# Laying three strands across the helices of a DUF1330 protein

The surface covered by this binder was largely helical: two stretches of the target, rich in alanine, isoleucine and leucine, with a few polar side chains among them. The target was a DUF1330 domain-containing protein from Burkholderiales, and the binder was an 83-residue miniprotein that met it with three β-strands.

Target sequence: MSAYLIARVKIDYPDIYAKYTALTPAIVEAHGGKFLSRGRPPLTLEGPREDRRVVVVEFPDMECAKAFYESAEYQSAKAIRETASEAEFVIVPGTPS

Starting binder: GKVIFNFVQSPNGLVIATAIFMSPKKRYVGPLLLTKKTSKKEKKKKFKELEKFFKEVEKDKEFKKDAKEIRKEVKKRKKEVLQ

This is the structural model for those sequences.
């Protein structure tokens, strides 16, 4: 049963943030993840307008998604992200297939 | 100012280093990424780029001592990675 990591990111310093995004594909791949959406502008249908970058990553399960986030590799990249942005991250389980 | 240094070598062949030197008006960020596909020649090139980054930060009086210290640690870790 797949799991989905959803990030909403307000980018304060784009050129520093790009250093973070240069690192994450390799880390995501190492944990079996796949980018499903990587920051193209969302369309807001209801509620407050979403102006932040929205990222969706699919992982094989909740444990893989959690391991990715907690990994030393990701936490090292996260230190860069935190210097350049304000972010909200959640992991949600997919529906059973 | 704030200084963060992480150097991570994972069992799956990823090598990630982050070096951050930060004050209210200045941000220096020097990431390094190596994978299993990164050749020894390209690894050497990427470490050389990181060395240039530390030398640039060393020109800033606020961070000179910390940048020199971290550059020495990275040189040590480079030897381990290139073995």
């Amino acid at each position: 049963m797949s799991a989905y990591l959803i990030a909403r990111v307000k980018i304060d310093y784009p050129d520093i943030y790009a250093k973070y995004t240069a690192l994450t594909p390799a880390i995501v791949e190492a944990h079996g993840g796949k980018f499903l959406s990587r920051g193209r502008p969302p369309l807001t249908l209801e509620g407050p307008r979403e102006d932040r970058r929205v990222v969706v990553v699919e992982f094989p399960d909740m444990e893989c998604a959690k391991a990715f986030y907690e990994s030393a590799e990701y936490q090292s990249a996260k230190a860069i992200r935190e210097t350049a942005s304000e972010a909200e991250f959640v992991i949600v389980p997919g529906t059973p297939s | 100012g704030k200084v963060i240094f992480n150097f991570v070598q994972s069992p799956n062949g990823l090598v990630i280093a982050t070096a951050i030197f930060m004050s209210p008006k200045k941000r220096y960020v020097g990431p390094l990424l190596l994978t299993k596909k990164t050749s020894k020649k390209e690894k050497k090139k990427k470490f050389k780029e990181l060395e240039k980054f530390f030398k640039e930060v060393e020109k800033d009086k606020e961070f000179k001592k910390d940048a020199k210290e971290i550059r020495k640690e990275v040189k040590k870790r480079k030897k381990e990675v290139l073995q």

Each design added mutations to the template, meaning the best binder so far, and was compared with it. All structures and outcomes here came from computational prediction, with nothing measured in the lab.

## The strand contacts and the binder's first helix

The first design combined L14Q and V29T. On the binder's second strand, L14 had rested against target residues I27 and E73, while V29, on the third, had touched the target's I16, K19 and I80. The pair was predicted to bind much more weakly. T29 kept those partners and made a backbone hydrogen bond to K19, but Q14 left I27 and E73 for the target's A26, hydrogen bonding to its backbone. Binder P31 also lost target I80. Making two greasy side chains polar probably suited this surface poorly, though their effects could not be separated.

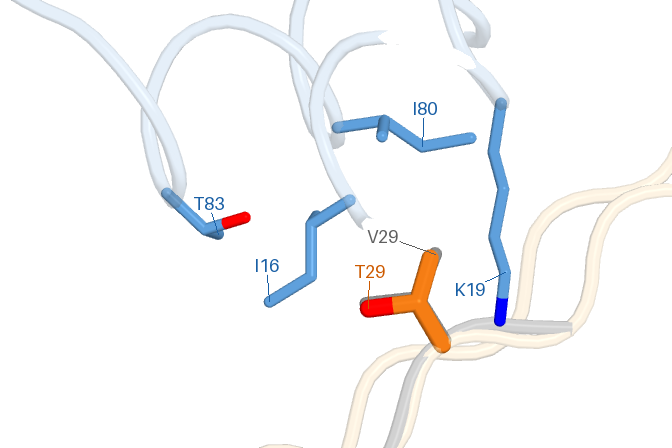
Binder mutation V29T beside target I16, K19, I80 and T83, with the old side chain in gray, the new one in orange and target residues in blue. Throughout, dashed lines are the polar contacts of just the one model drawn; the text counts only contacts that most of the models share.

K52S changed a lysine in the binder's first helix that had no lasting contact with the target. The calculation strongly disfavored it. The serine made no steady contact either, yet the binder shifted: its L14 lost target E73, its R27 lost a hydrogen bond to target Y13, and its P31 lost target L23. Serine is a poorer helix former than lysine, so the effect may have traveled through the fold.

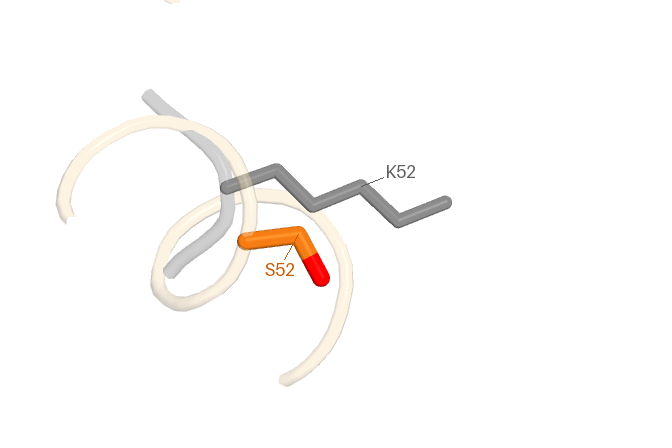
Binder mutation K52S, with no target residue close enough to be drawn.

Next came L14F with R27P. Binder L14 had lain against target I27 and E73, and binder R27 had packed against target Y13 and I16 while hydrogen bonding to Y13 and the backbone of T83. The result was a large predicted loss, and the model could not place the binder reliably. Proline lacks both arginine's hydrogen-bonding side chain and the backbone NH used in strand pairing, making it a plausible culprit, but the bulkier phenylalanine may also have contributed.

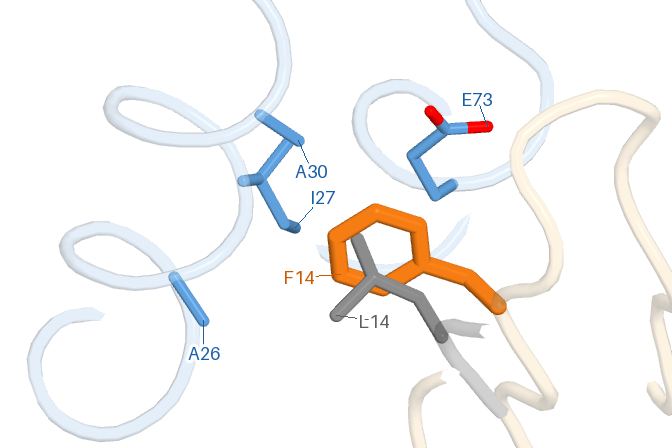
Binder mutation L14F, with target A26, I27, A30 and E73.

## Around the target's E73 and S76

S10A removed a hydroxyl from the binder's first strand, where serine had packed against target E73 and hydrogen bonded to it. This design outperformed the template in silico and took its place. A10 only grazed E73, and binder L14 lost contact with it, but N12 in the neighboring binder loop now supplied a hydrogen bond. The glutamate had changed partners, perhaps to one that allowed a more comfortable fit.

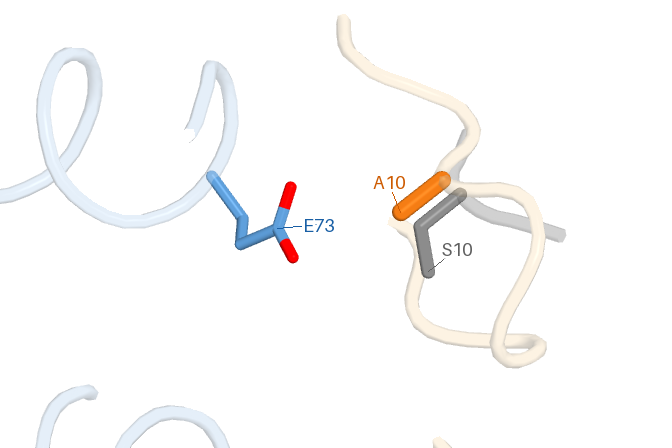
Binder mutation S10A, with target E73.

T18S and L33A shortened two binder side chains at once. T18 had hydrogen bonded to target S76 and packed against S76 and I80, and L33 had covered target L23 and A26. The combination was predicted to bind far more weakly. S18 hydrogen bonded to both the side chain and backbone of S76 but packed only against I80, while A33 reached only L23. The binder's N12 lost its bond to E73 and its P31 lost I80, although L14 regained E73. The extra hydrogen bond apparently did not make up for the missing nonpolar surface.

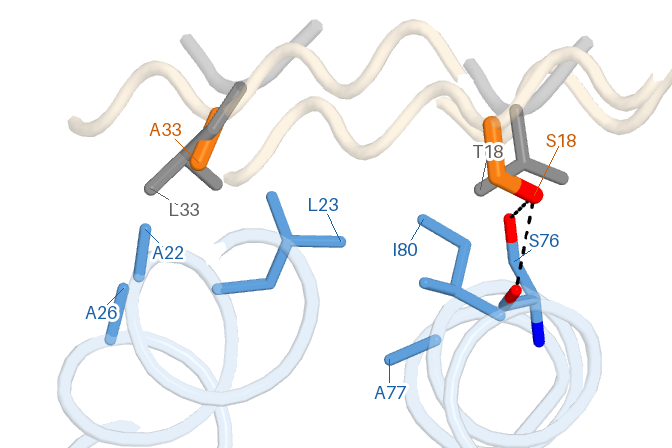
Binder mutations T18S and L33A, with target A22, L23, A26, S76, A77 and I80.

D66R reversed a charge in the binder's second helix, at a position with no sustained target contact. Predicted binding was essentially unchanged, so the template kept its aspartate. The arginine found no regular partner either, which suggested that charge there mattered little.

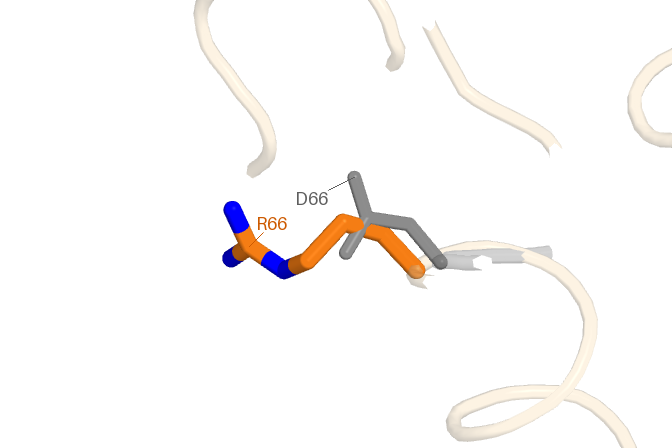
Binder mutation D66R, with no target residue near enough to be shown.

## The second strand and its neighbors

A17G took the methyl group from a second-strand residue that had only brushed target S76. The design underperformed badly in silico, and no dependable complex emerged. So faint a contact could hardly explain this. More likely, the flexibility of glycine unsettled a strand that presented several interface side chains.

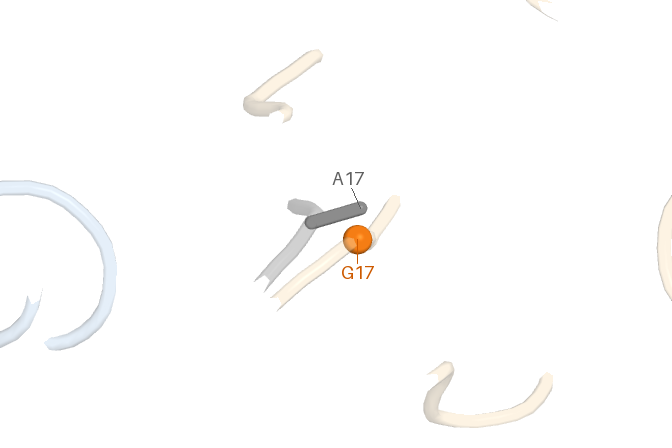
Binder mutation A17G, with no target residue within drawing range.

V29Y and L33S both altered the binder's third strand. V29 had sat against target I16, K19 and I80, with a backbone hydrogen bond to K19, and L33 against target L23 and A26. The calculation heavily disfavored the pair and left the binder's placement uncertain. Tyrosine may have been too large for the valine's site, while serine offered little to a hydrophobic patch, but this design could not apportion the blame.

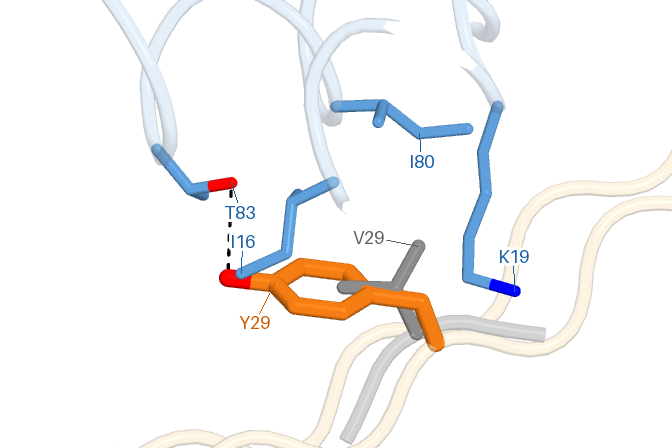
Binder mutation V29Y, with target I16, K19, I80 and T83.

Another design paired V8A with T18E. Binder V8 had packed against target A72 and E73, and T18 against target S76 and I80, with a hydrogen bond to S76. A steep predicted loss followed, again without a trustworthy docked structure. Two β-branched residues, which suit strands, were gone, and glutamate would have brought a charge close to the nonpolar I80. Either change could have been responsible.

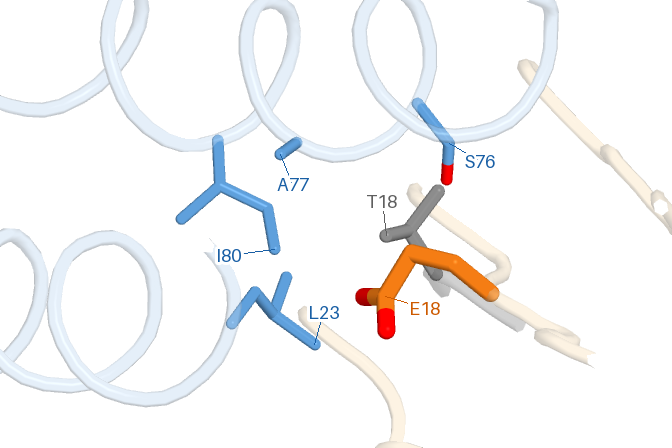
Binder mutation T18E, with target L23, S76, A77 and I80.

I16S replaced the binder's own I16, which had touched target I27 and E73. This variant was predicted to bind more weakly. The serine kept E73 and hydrogen bonded to target S76, but no longer reached I27. Elsewhere, binder L14 gained A30, while P31 lost I80 and L33 lost A26. Packing one isoleucine against another seemed to be worth more than the new polar contact.

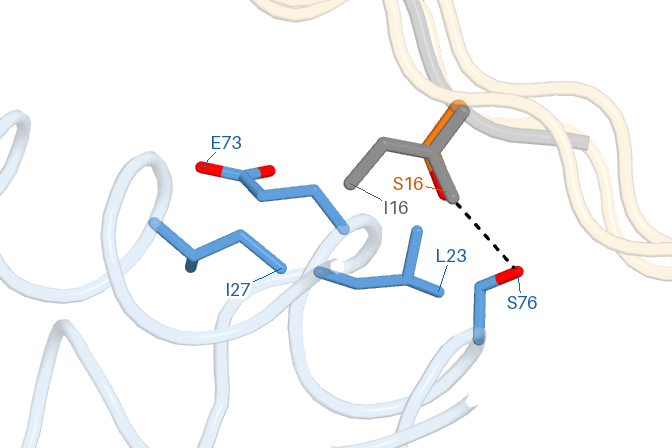
Binder mutation I16S, with target L23, I27, E73 and S76.

L14A trimmed the binder leucine that, in this template, lay across target A26 and I27. It was strongly disfavored by the calculation. A14 held no persistent contact. Binder N12 gave up E73 to bond with the backbone of A26 and pack against A30, and binder A10 settled against E73. As a lone mutation, this was the clearest evidence that the leucine mattered, probably because it had the reach to cover I27.

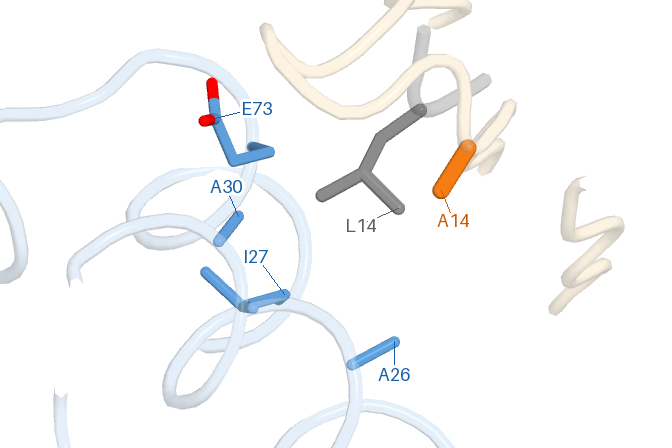
Binder mutation L14A, with target A26, I27, A30 and E73.

## The third strand and the interface rim

I4V and L32I were conservative swaps at binder positions that had just skimmed the target, at A79 and L23 respectively. Together they underperformed in silico. Both new residues kept the same marginal contacts, so the interface offered no explanation.

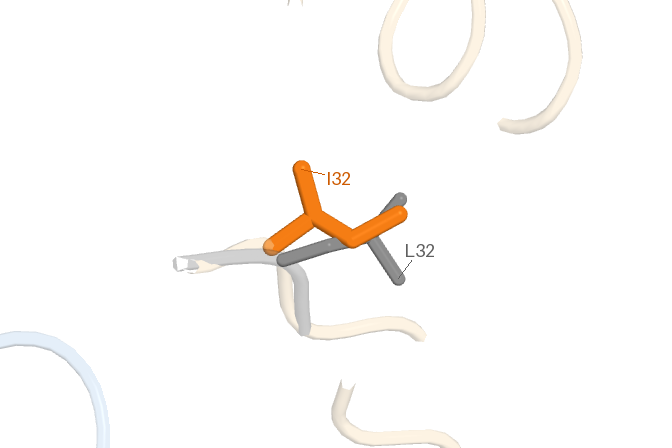
Binder mutation L32I, with no target residue close enough to appear.

L33I kept the size and hydrophobicity of the binder leucine that had spanned target L23 and A26, changing only its branching. The outcome was a predicted loss. Isoleucine held on to L23 but missed A26, as alanine had. Leucine branches farther from the backbone, which probably helped it touch both.

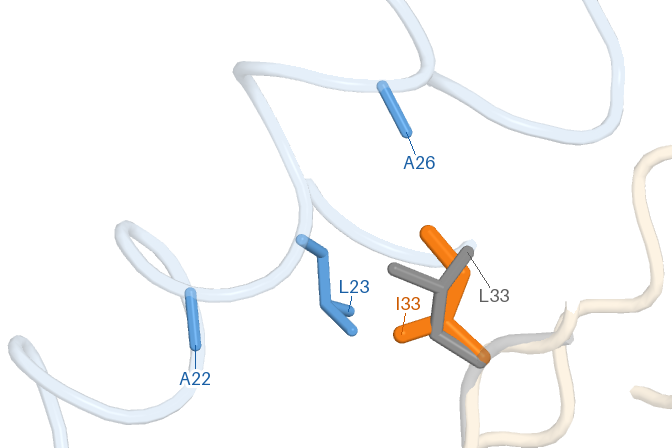
Binder mutation L33I, with target A22, L23 and A26.

M22L and P31S arrived together. Binder M22 had leaned on target T83, and binder P31 on target K19, L23 and I80. The design was predicted to bind more tightly and became the template. L22 retained T83, S31 made only glancing contact with the proline's three partners, and binder N12 added target A30. Replacing proline may have relaxed the strand, or leucine may have fitted better than the flexible methionine. Neither was tested alone.

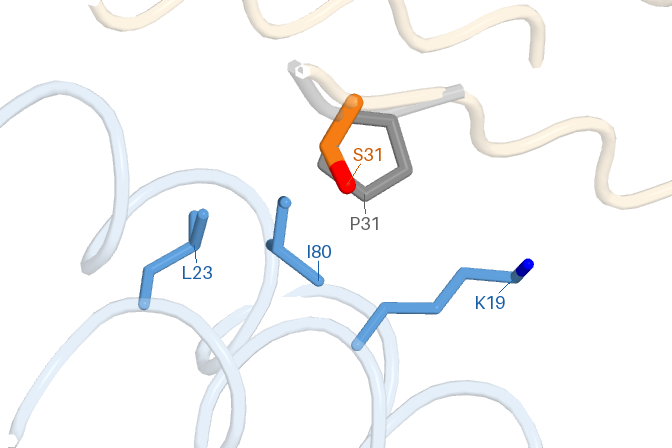
Binder mutation P31S, with target K19, L23 and I80.

N12F put an aromatic ring in the binder's loop, where asparagine had packed against target A30 and hydrogen bonded to E73. The calculation disfavored the change. F12 scarcely met A30 and could not form the hydrogen bond. Binder A10 and L14 packed against E73 instead, and L14 lost A26. This spot appeared to suit a polar partner for the glutamate better than added hydrophobic bulk.

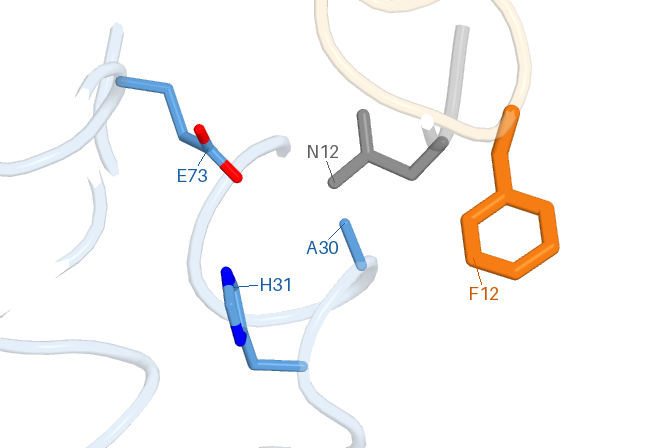
Binder mutation N12F, with target A30, H31 and E73.

L33S, this time alone, replaced the binder leucine lying over target L23 and A26. It was predicted to bind more weakly than the template. The serine merely brushed target A22 and L23. Binder N12 lost both A30 and E73, while the binder's L14 picked up E73 and its I16 picked up L23. Like the other replacements with a usable structure, serine fell short of A26, supporting the idea that leucine's reach mattered.

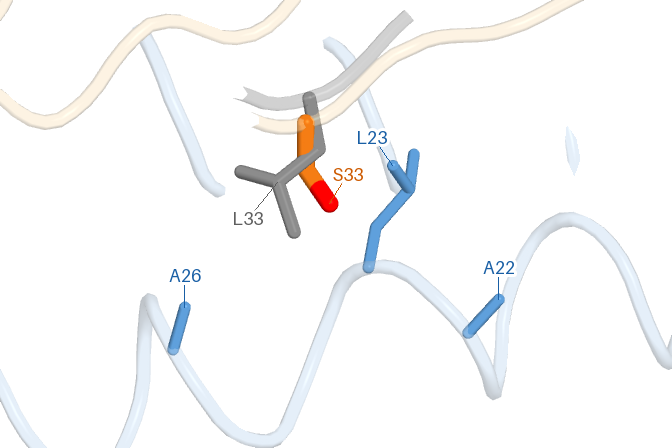
Binder mutation L33S, with target A22, L23 and A26.

## The interface as a whole

The best design carried S10A, M22L and P31S. It was predicted to bind much more tightly than the starting binder, with a confidently modelled interface.

Final binder: GKVIFNFVQAPNGLVIATAIFLSPKKRYVGSLLLTKKTSKKEKKKKFKELEKFFKEVEKDKEFKKDAKEIRKEVKKRKKEVLQ

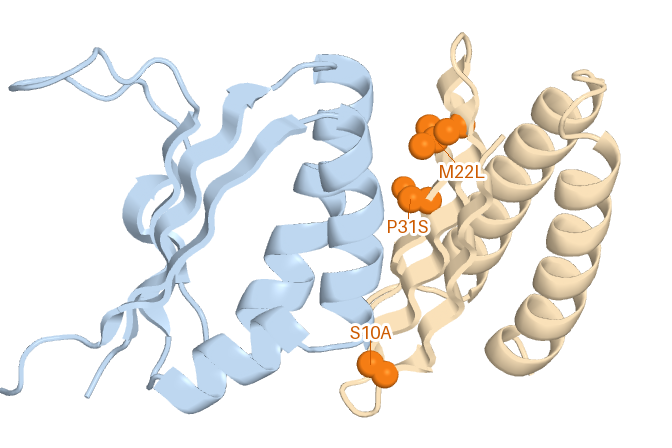
The whole final complex, with the target in pale blue, the binder in pale orange and the side chains that differ from the start as orange spheres.

Against this target, the predictions favored strands bearing medium-sized hydrophobic side chains. Single mutations supported leucine at binder position 14 over target A26, I27 and A30, isoleucine at 16 against I27 and E73, and leucine at 33 across L23 and A26. With less direct evidence, they favored keeping binder V8 against target A72 and E73, T18 against S76 and I80, and V29 against I16, K19 and I80. Binder N6, I20 and L22 completed the cover over target S76, A79, I80 and T83.

Polar contacts were favored in particular places: asparagine at binder position 12 for target E73, accompanied by alanine at 10, and arginine at 27 for Y13 and the backbone of T83, though that arginine was only changed as part of a pair. The calculations argued against trading hydrophobic packing for a new hydrogen bond, placing a large aromatic at 12, or putting glycine in the second strand. They also cautioned against treating positions outside the interface as free to change, since serine at 52 brought a large predicted loss without any steady contact with the target.